Student: How can an antibody grip a surface where leucines sit among glutamates, lysines and arginines, so that covering a greasy patch risks burying a charge? Our target is an HTH cro/C1-type domain-containing protein from Rhizobiaceae.

The target sequence is: MTYMVYIDQYGQLEIMGQGARETILTPALCRAARGLLDWTQTDLAEKAAVSRSTIRDYEGRHHDIHRATEAQLRLAFEEGGVKFVEIEGTGTGLCLPTA

The starting antibody Fv is: VH: QVQLQQSGAELVKPGASVKLSCKASGYSLLSNKIYWVKQRPGQGLEWIGEIYFRFGVANFNEKFKSKATLTVDKSSSTAYMQLSSLTSEDSAVYYCTRKSPRGYWGQGTLVTVSA VL: DIQMTQSPASLSVSVGETVTITCRASENIGFYLAWYQQKQGKSPQLLVYAADVLADGVPSRFSGSGSGTQYSLKINSLQSEDFGSYYCQHHYGGSVTFGGGTKLEIK

Structure prediction before any mutation:
Amino acid sequence: MTYMVYIDQYGQLEIMGQGARETILTPALCRAARGLLDWTQTDLAEKAAVSRSTIRDYEGRHHDIHRATEAQLRLAFEEGGVKFVEIEGTGTGLCLPTA
Amino acid sequence: QVQLQQSGAELVKPGASVKLSCKASGYSLLSNKIYWVKQRPGQGLEWIGEIYFRFGVANFNEKFKSKATLTVDKSSSTAYMQLSSLTSEDSAVYYCTRKSPRGYWGQGTLVTVSA
Amino acid sequence: DIQMTQSPASLSVSVGETVTITCRASENIGFYLAWYQQKQGKSPQLLVYAADVLADGVPSRFSGSGSGTQYSLKINSLQSEDFGSYYCQHHYGGSVTFGGGTKLEIK
Repeated sequence: MTYMVYIDQYGQLEIMGQGARETILTPALCRAARGLLDWTQTDLAEKAAVSRSTIRDYEGRHHDIHRATEAQLRLAFEEGGVKFVEIEGTGTGLCLPTA
Repeated sequence: QVQLQQSGAELVKPGASVKLSCKASGYSLLSNKIYWVKQRPGQGLEWIGEIYFRFGVANFNEKFKSKATLTVDKSSSTAYMQLSSLTSEDSAVYYCTRKSPRGYWGQGTLVTVSA
Repeated sequence: DIQMTQSPASLSVSVGETVTITCRASENIGFYLAWYQQKQGKSPQLLVYAADVLADGVPSRFSGSGSGTQYSLKINSLQSEDFGSYYCQHHYGGSVTFGGGTKLEIK
């Protein structure tokens, strides 16, 4: 079986198949994305429609988050300008749009 | 409450240009991207492009790269779309929207291109 | 470019019935799929994002499902306010494509 590899206009490598688009947010990526956007936890909470305590507990590794909450956070970050980049064999990176 | 208020209807002649506005208001400390969507009468939705308020960076549907110009004025929280070299194919309702779990859309601006 | 094929184009049903609308992508789009509702004369409104996550304020009779290239929007126990047009949308990076739409009419 051959999988298809596609590179979008942002240079992101995409692998056709189950899990290729299932990039998992982590506490570290959440803090890093906030840092790129210069957002506080309160700022992210407002943008994502998620309580600040949920974000604090997640980033402090006290609680996992549900897929729905993860989607809310990722949507907020992506709408703020963060792009999540999956690098095969390496992991997930982050970038911002260039002027 | 966050609102996107769009400029009023336009009646314009072929070959002219028009500049549409989309003003964001209400509590929105973090809003940074606006999408523009076209809908011709009786037809579906078509993405034109997007622009980030914070960065001033625009991305376009290739079909609209030569038709549309997107700009922002951060001090007034207003996004603009200029449509050039208008033809009857440009007659449509044009929406601005913010993608979020709450789904904010402007009310739309009707552009009618008539000889 | 990714193409989105939405079906049916129109559907005539009665209040209380259950409806399923489908959207097929030309390639695997993962969970980057949304559903919008547009009532006549109004702006579109987000119903579902990330394939199966309901937007704020959307009634639980709506549900999204699917993966890969096949996605569905299900409306259980249709209400009179649910009639209108429905669109799927793929959005990832700089790639945004709407489906052709489904007009849902009262029988």

Tutor: It must match nonpolar surfaces while offering partners to polar groups. Every structure and binding outcome we discuss is a prediction from a modelled complex, not a measurement. Numbering runs sequentially along each chain, and residues without a heavy-chain or light-chain label belong to the target.

Student: What comes of changing heavy-chain lysine 99 to tyrosine, heavy-chain arginine 102 to tyrosine and light-chain aspartate 52 to glutamate?

Tutor: The modelled interface improves, making this mutant the incumbent, the design we build on. Heavy-chain Tyr99 keeps the lysine's contact with Leu75 but not Glu79. Heavy-chain Tyr102 hydrogen-bonds to the Glu46 backbone, where arginine had no steady partner. Light-chain Glu52 trades an Arg67 salt bridge for contact with Ala68. The pose also moves, and no single replacement can take the credit.

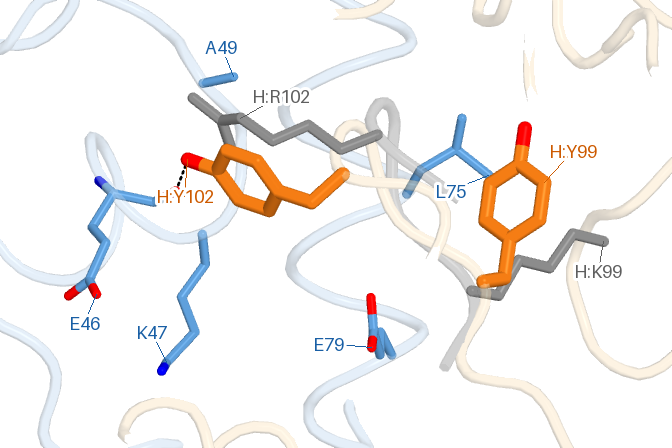
Heavy-chain lysine 99 and arginine 102 to tyrosine near Glu46, Leu75 and Glu79, with old side chains gray, new ones orange and target residues blue. Throughout, dashed lines are the polar contacts of just the one model drawn; some don't hold up in repeat predictions, and the text doesn't count them.

Student: How about heavy-chain serine 31 to aspartate, heavy-chain lysine 33 to isoleucine and light-chain glycine 30 to serine?

Tutor: That underperforms the incumbent in silico. Heavy-chain Asp31 turns a glancing contact into a Lys47 salt bridge and meets Trp39, heavy-chain Ile33 lies against Glu79 as lysine did, and light-chain Ser30 adds a backbone hydrogen bond to Arg74. Light-chain Tyr92 loses Glu78, but the contacts don't readily explain the decline.

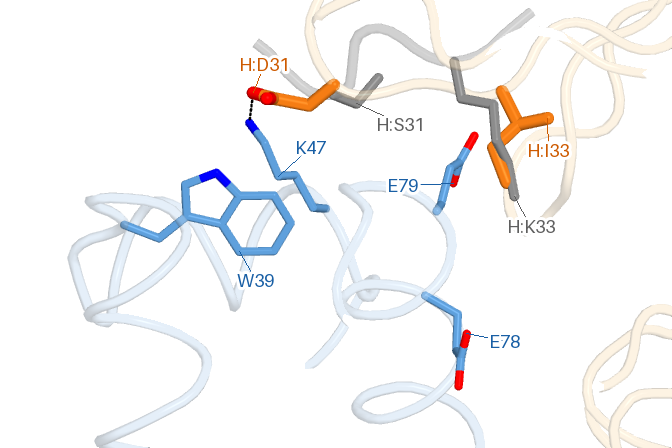
Heavy-chain serine 31 to aspartate and lysine 33 to isoleucine, near Trp39, Lys47 and Glu79.

Student: And heavy-chain serine 31 to leucine, heavy-chain arginine 98 to tyrosine and light-chain tyrosine 49 to aspartate?

Tutor: The predicted effect is strongly negative, and no reliable pose emerges. Light-chain Tyr49 had both rested against Gln72 and hydrogen-bonded to it, while the other two only grazed the target. Aspartate may be too short to substitute, though any of the three could be responsible.

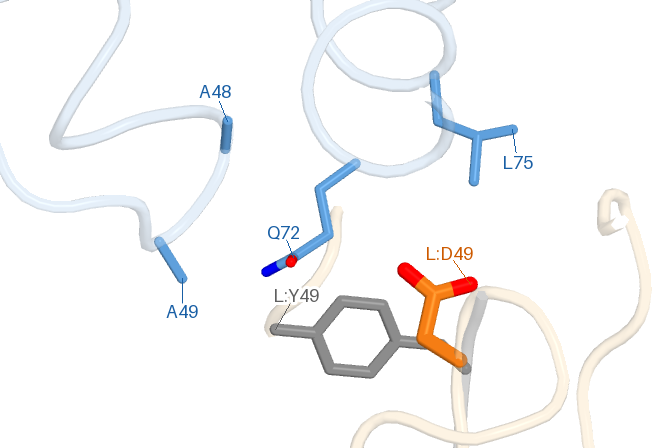
Light-chain tyrosine 49 to aspartate, overlaid on the earlier pose beside Gln72 and Leu75.

Student: What of heavy-chain tyrosine 102 to threonine, light-chain asparagine 28 to leucine and light-chain tyrosine 32 to aspartate?

Tutor: This mutant is far inferior by the score and cannot be placed with confidence. Light-chain Asn28 was peripheral, but heavy-chain Tyr102 bonded to Glu46, and light-chain Tyr32 touched Arg21, Ala71 and Leu75 while bonding to Arg74. Small polar side chains probably cannot stand in for those rings.

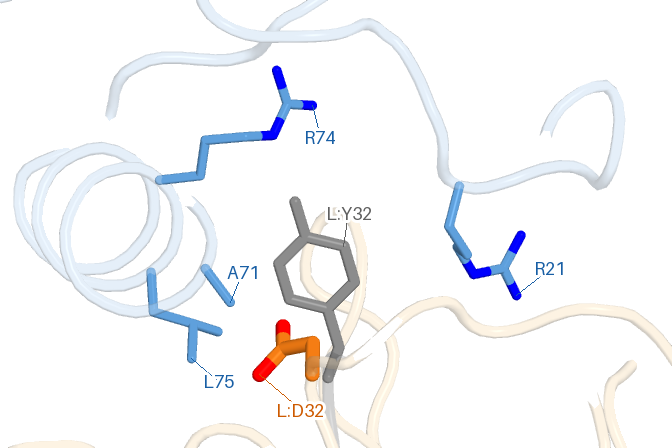
Light-chain tyrosine 32 to aspartate, overlaid on the earlier pose near Arg21, Arg74 and Leu75.

Student: What does heavy-chain lysine 33 to isoleucine do alone?

Tutor: It is predicted to destabilize the complex. Both side chains lie against Glu79, so the contacts show no clear cause. Perhaps the carboxylate prefers a positive neighbour in this pose.

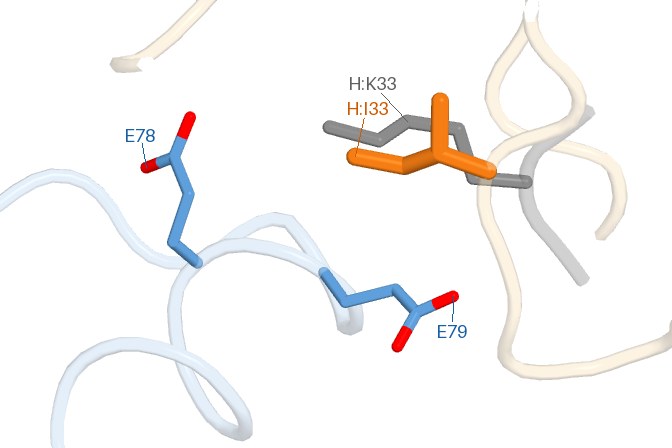
Heavy-chain lysine 33 to isoleucine beside Glu78 and Glu79, with the old binder overlaid on the new pose.

Student: And heavy-chain proline 101 to isoleucine?

Tutor: The modelled interface deteriorates. Proline touches Ala49, whereas isoleucine reaches Leu75, and light-chain Tyr32 loses its own contact with that leucine. Proline's rigid ring may hold the loop in a shape that suits both chains.

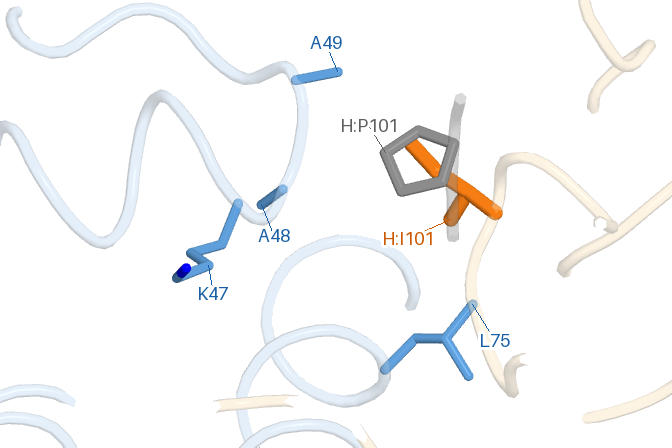
Heavy-chain proline 101 to isoleucine, near Ala49 and Leu75.

Student: Suppose heavy-chain proline 101 to isoleucine comes with light-chain histidine 91 to phenylalanine?

Tutor: The pair is inferior by the score. Both new side chains settle against Leu75, which histidine only brushed, while the proline's Ala49 contact goes and light-chain Tyr92 leaves Glu78. Extra nonpolar contact at Leu75 apparently doesn't compensate.

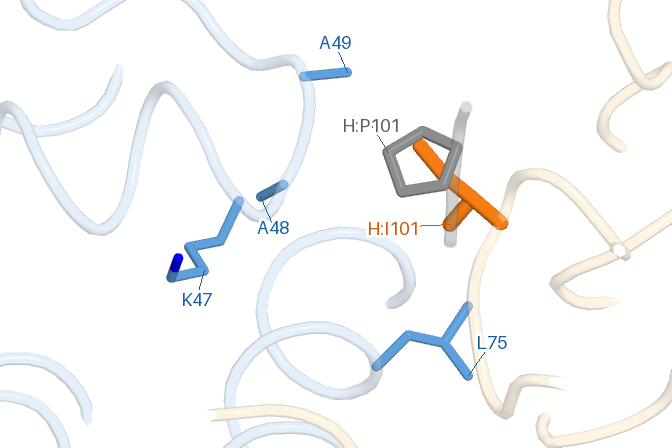
Heavy-chain proline 101 to isoleucine, with Lys47, Ala48, Ala49 and Leu75.

Student: What about heavy-chain phenylalanine 55 to valine?

Tutor: It underperforms severely in silico, leaving no trustworthy pose. The phenylalanine covers Leu96 and Pro97. Valine is also hydrophobic but much shorter, which suggests that this patch needs the ring's reach and breadth.

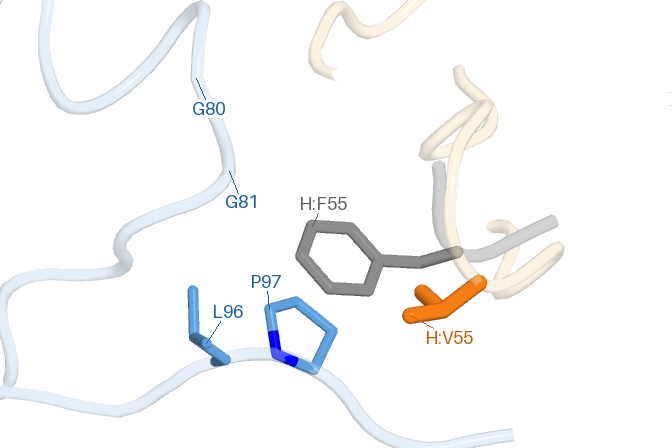
Heavy-chain phenylalanine 55 to valine, near Leu96 and Pro97.

Student: And light-chain glycine 93 to proline?

Tutor: The predicted effect is positive, and this becomes the incumbent. Glycine hardly reached Glu78; proline rests against it, taking over from light-chain Tyr92. Light-chain His91 also gains a hydrogen bond to Glu79. Proline restricts the backbone, so it may steady this loop against the two glutamates.

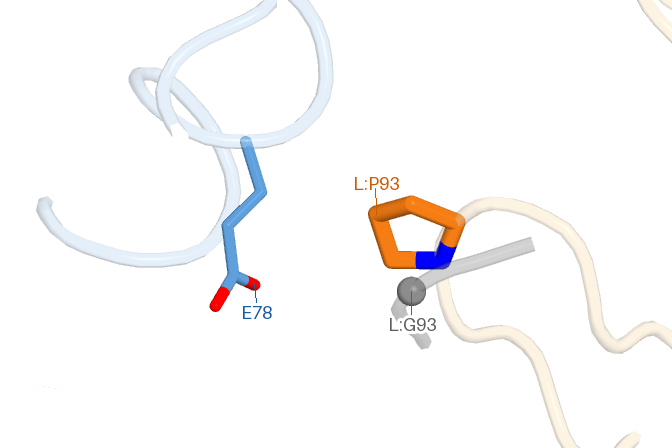
Light-chain glycine 93 to proline beside Glu78, with the old binder overlaid on the new pose.

Student: What follows from heavy-chain lysine 33 to isoleucine, heavy-chain proline 101 to isoleucine and light-chain glycine 30 to serine?

Tutor: The modelled interface deteriorates sharply. Heavy-chain Ile33 cannot keep the Glu79 salt bridge that lysine makes in this incumbent, and heavy-chain Ile101 only skims Ala48 and Ala49, where proline nestled. Light-chain Ser30 gains a backbone hydrogen bond to Arg74, but the pose shifts, and heavy-chain Tyr52 and Arg54 lose their bonds to the target's backbone.

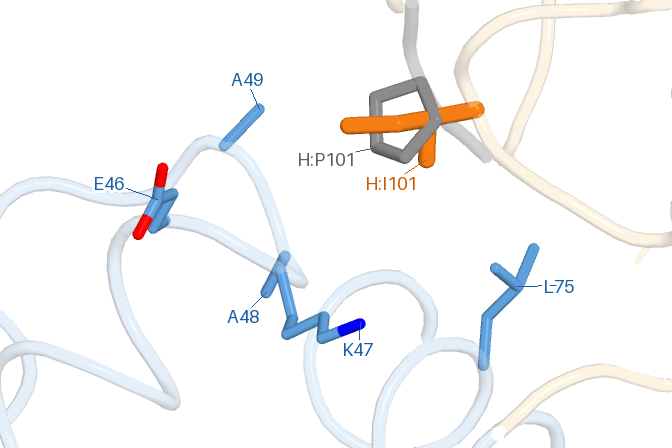
Heavy-chain proline 101 to isoleucine, near Ala48, Ala49 and Leu75.

Student: How about heavy-chain arginine 54 to methionine with light-chain alanine 50 to tryptophan?

Tutor: They are predicted to destabilize the complex greatly, and the pose becomes uncertain. Methionine's side chain cannot donate a hydrogen bond to the Leu37 backbone as arginine can. Tryptophan may crowd Ala71 and Leu75, which alanine just grazed. Either could be to blame.

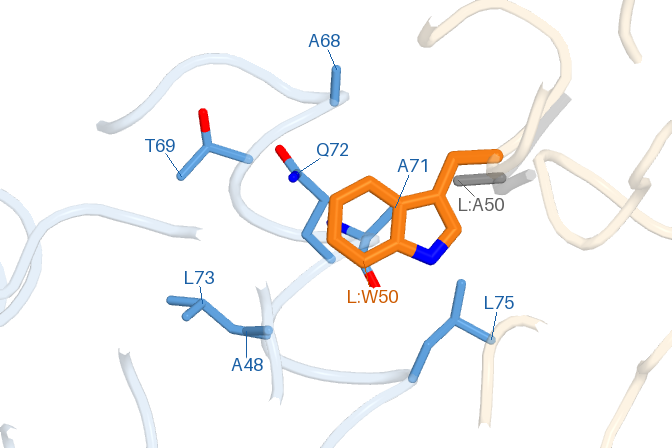
Light-chain alanine 50 to tryptophan, overlaid on the earlier pose near Ala71, Gln72 and Leu75.

Student: And light-chain histidine 91 to phenylalanine by itself?

Tutor: It underperforms the incumbent in silico. The hydrogen bond to Glu79 gives way to contact with Leu75, which heavy-chain Tyr99 and light-chain Tyr49 now touch too. A polar partner for the glutamate seems worth more than further covering the leucine.

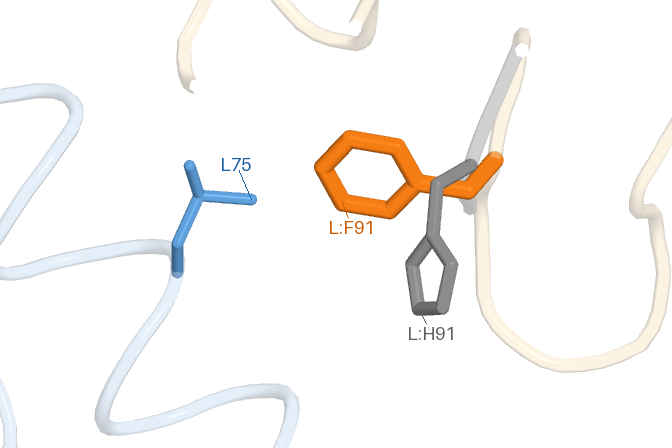
Light-chain histidine 91 to phenylalanine beside Leu75, with the old binder overlaid on the new pose.

Student: What about light-chain glycine 30 to serine alone?

Tutor: The predicted effect is strongly negative. Glycine has no steady contact, and serine adds a backbone hydrogen bond to Arg74. However, the antibody shifts, light-chain His91 loses its bond to Glu79, and light-chain Pro93 leaves Glu78. Glycine's backbone freedom may permit the arrangement those contacts need.

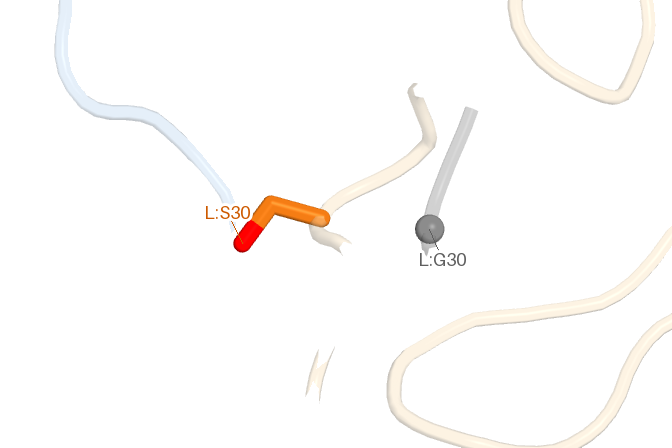
Light-chain glycine 30 to serine, with no target residue near enough to draw.

Student: Then heavy-chain valine 57 to aspartate, light-chain tyrosine 32 to asparagine and light-chain histidine 91 to tyrosine?

Tutor: By the score this is far inferior, with no dependable pose. The valine lay against Pro97 and Thr98, where a charge may be unwelcome. Light-chain Tyr32 bonded to Arg74 and Glu78, and light-chain His91 to Glu79. All are disturbed together, so their costs cannot be separated.

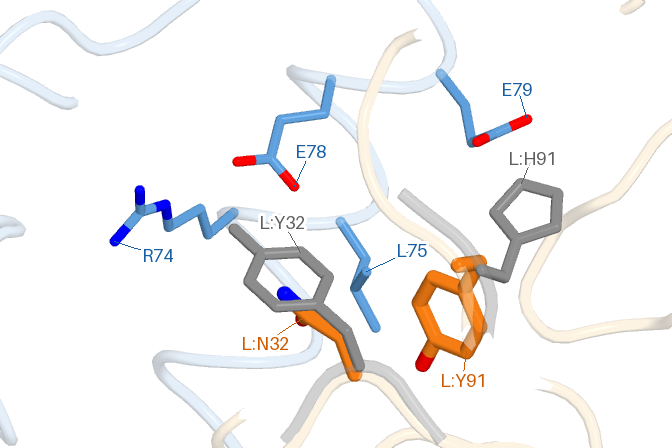
Light-chain tyrosine 32 to asparagine and histidine 91 to tyrosine, overlaid on the earlier pose near Arg74, Glu78 and Glu79.

Student: What of heavy-chain lysine 33 to isoleucine, heavy-chain proline 101 to isoleucine and light-chain proline 93 to glycine?

Tutor: The modelled interface deteriorates badly, and its geometry is unresolved. The mutant removes the lysine bridging to Glu79 and the prolines touching Ala48, Ala49 and Glu78. Loosening two loops at once may compound the loss.

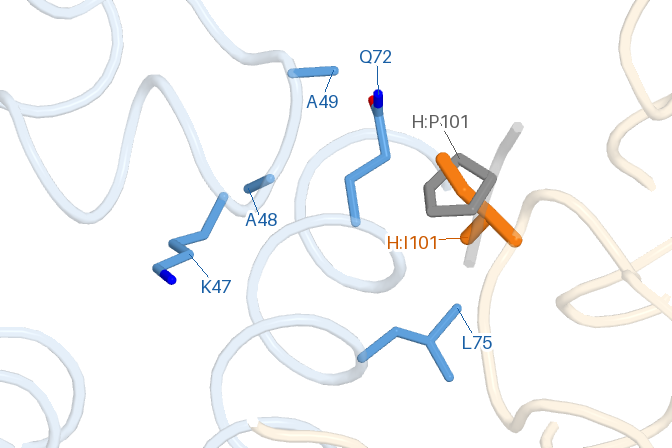
Heavy-chain proline 101 to isoleucine, near Ala48, Ala49 and Gln72.

Student: And heavy-chain serine 31 to aspartate with heavy-chain lysine 33 to isoleucine?

Tutor: This pair outperforms the incumbent in silico and is carried forward. Heavy-chain Asp31 keeps serine's Trp39 contact and adds a salt bridge to Lys47, while heavy-chain Ile33 still touches Glu79 without lysine's bridge. The light chain also gains hydrogen bonds to Gln9 and Tyr10. The pair's earlier setback came with light-chain Ser30 and without light-chain Pro93, so context seems to matter. The new bridge plausibly helps, but no mutant isolates it.

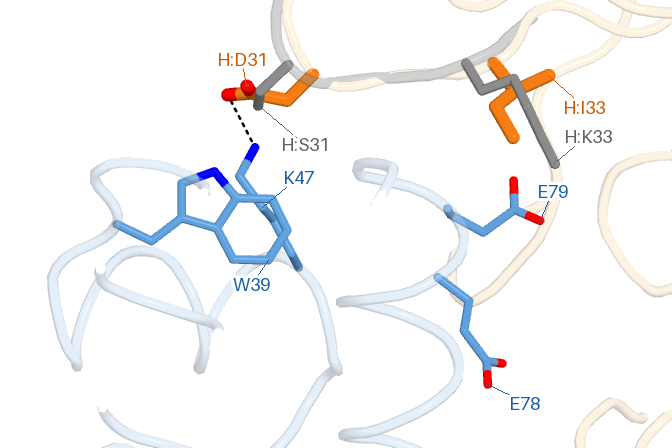
Heavy-chain serine 31 to aspartate and lysine 33 to isoleucine, beside Trp39, Lys47 and Glu79.

Student: On that background, what about heavy-chain proline 101 to isoleucine with light-chain histidine 91 to phenylalanine?

Tutor: The combination is predicted to destabilize the complex. Isoleucine keeps proline's Ala49 contact and exchanges Lys47 for Ala48 and Leu75. Glu79 loses its hydrogen bonds from light-chain His91 and heavy-chain Tyr35, and its new partners, heavy-chain Asn32 and Arg98, apparently don't make up the difference.

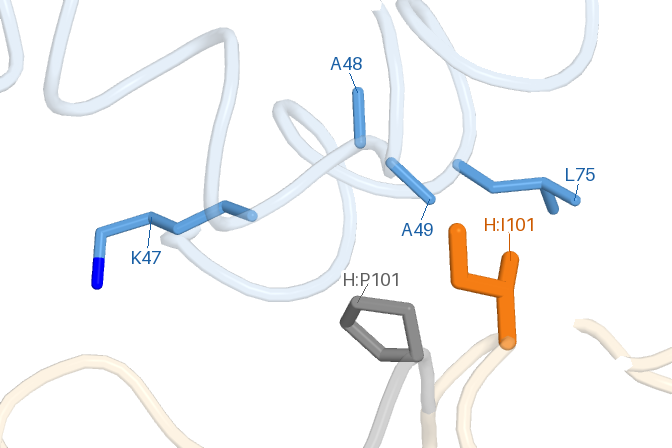
Heavy-chain proline 101 to isoleucine, beside Lys47, Ala49 and Leu75.

Student: And heavy-chain proline 101 to isoleucine with light-chain glycine 30 to serine?

Tutor: The predicted effect is negative. Isoleucine leaves proline's place at Lys47 and Ala49 for Ala48, Gln72 and Leu75. Serine, unlike glycine, touches Tyr10 and hydrogen-bonds to Asp8 and Glu14. Yet heavy-chain Tyr35 loses Glu79 and heavy-chain Arg54 loses its bond to Leu37, which may outweigh those gains.

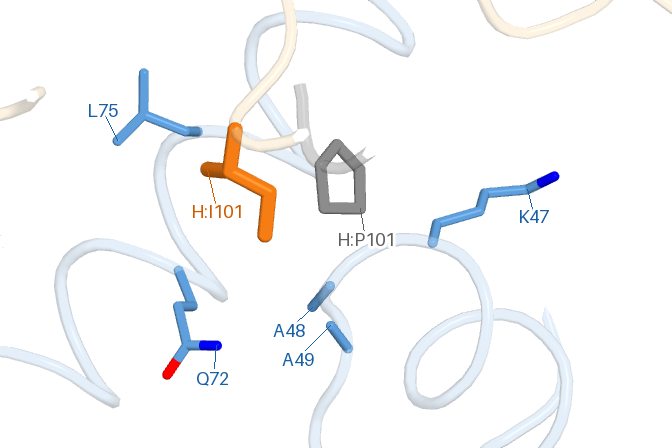
Heavy-chain proline 101 to isoleucine, near Ala48, Gln72 and Leu75.

Student: Which design is best overall?

Tutor: The one carrying heavy-chain Asp31, Ile33, Tyr99 and Tyr102 with light-chain Glu52 and Pro93. It is far superior to the start by the score, and its interface is confidently predicted.

Its sequence is: VH: QVQLQQSGAELVKPGASVKLSCKASGYSLLDNIIYWVKQRPGQGLEWIGEIYFRFGVANFNEKFKSKATLTVDKSSSTAYMQLSSLTSEDSAVYYCTRYSPYGYWGQGTLVTVSA VL: DIQMTQSPASLSVSVGETVTITCRASENIGFYLAWYQQKQGKSPQLLVYAAEVLADGVPSRFSGSGSGTQYSLKINSLQSEDFGSYYCQHHYPGSVTFGGGTKLEIK

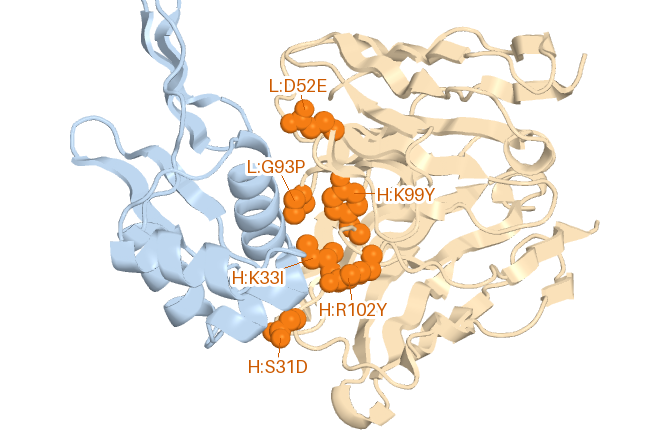
The whole final complex, with the target pale blue, the binder pale orange and side chains that differ from the start as orange spheres.

Student: So what does this target want from a binder?

Tutor: Along the helix bearing Gln72, Arg74, Leu75, Glu78 and Glu79, the predictions favor rings that can also hydrogen-bond: light-chain Tyr32, Tyr49 and His91, and heavy-chain Tyr35. They favor a broad nonpolar ring, heavy-chain Phe55, over Leu96 and Pro97. The preferred design also sets acidic heavy-chain Asp31 against Lys47 and offers the target's backbone hydrogen bonds from heavy-chain Arg54 and Tyr102, though that evidence comes from combined replacements.

Loop shape appears to matter too, with proline favored at heavy-chain 101 and light-chain 93, and glycine at light-chain 30. Whether heavy-chain 33 should be lysine or isoleucine seems to depend on the other replacements. The predictions argue against shrinking the contact aromatics, trading a hydrogen bond to Glu79 for more bulk on Leu75, and adding a contact that pulls established ones apart.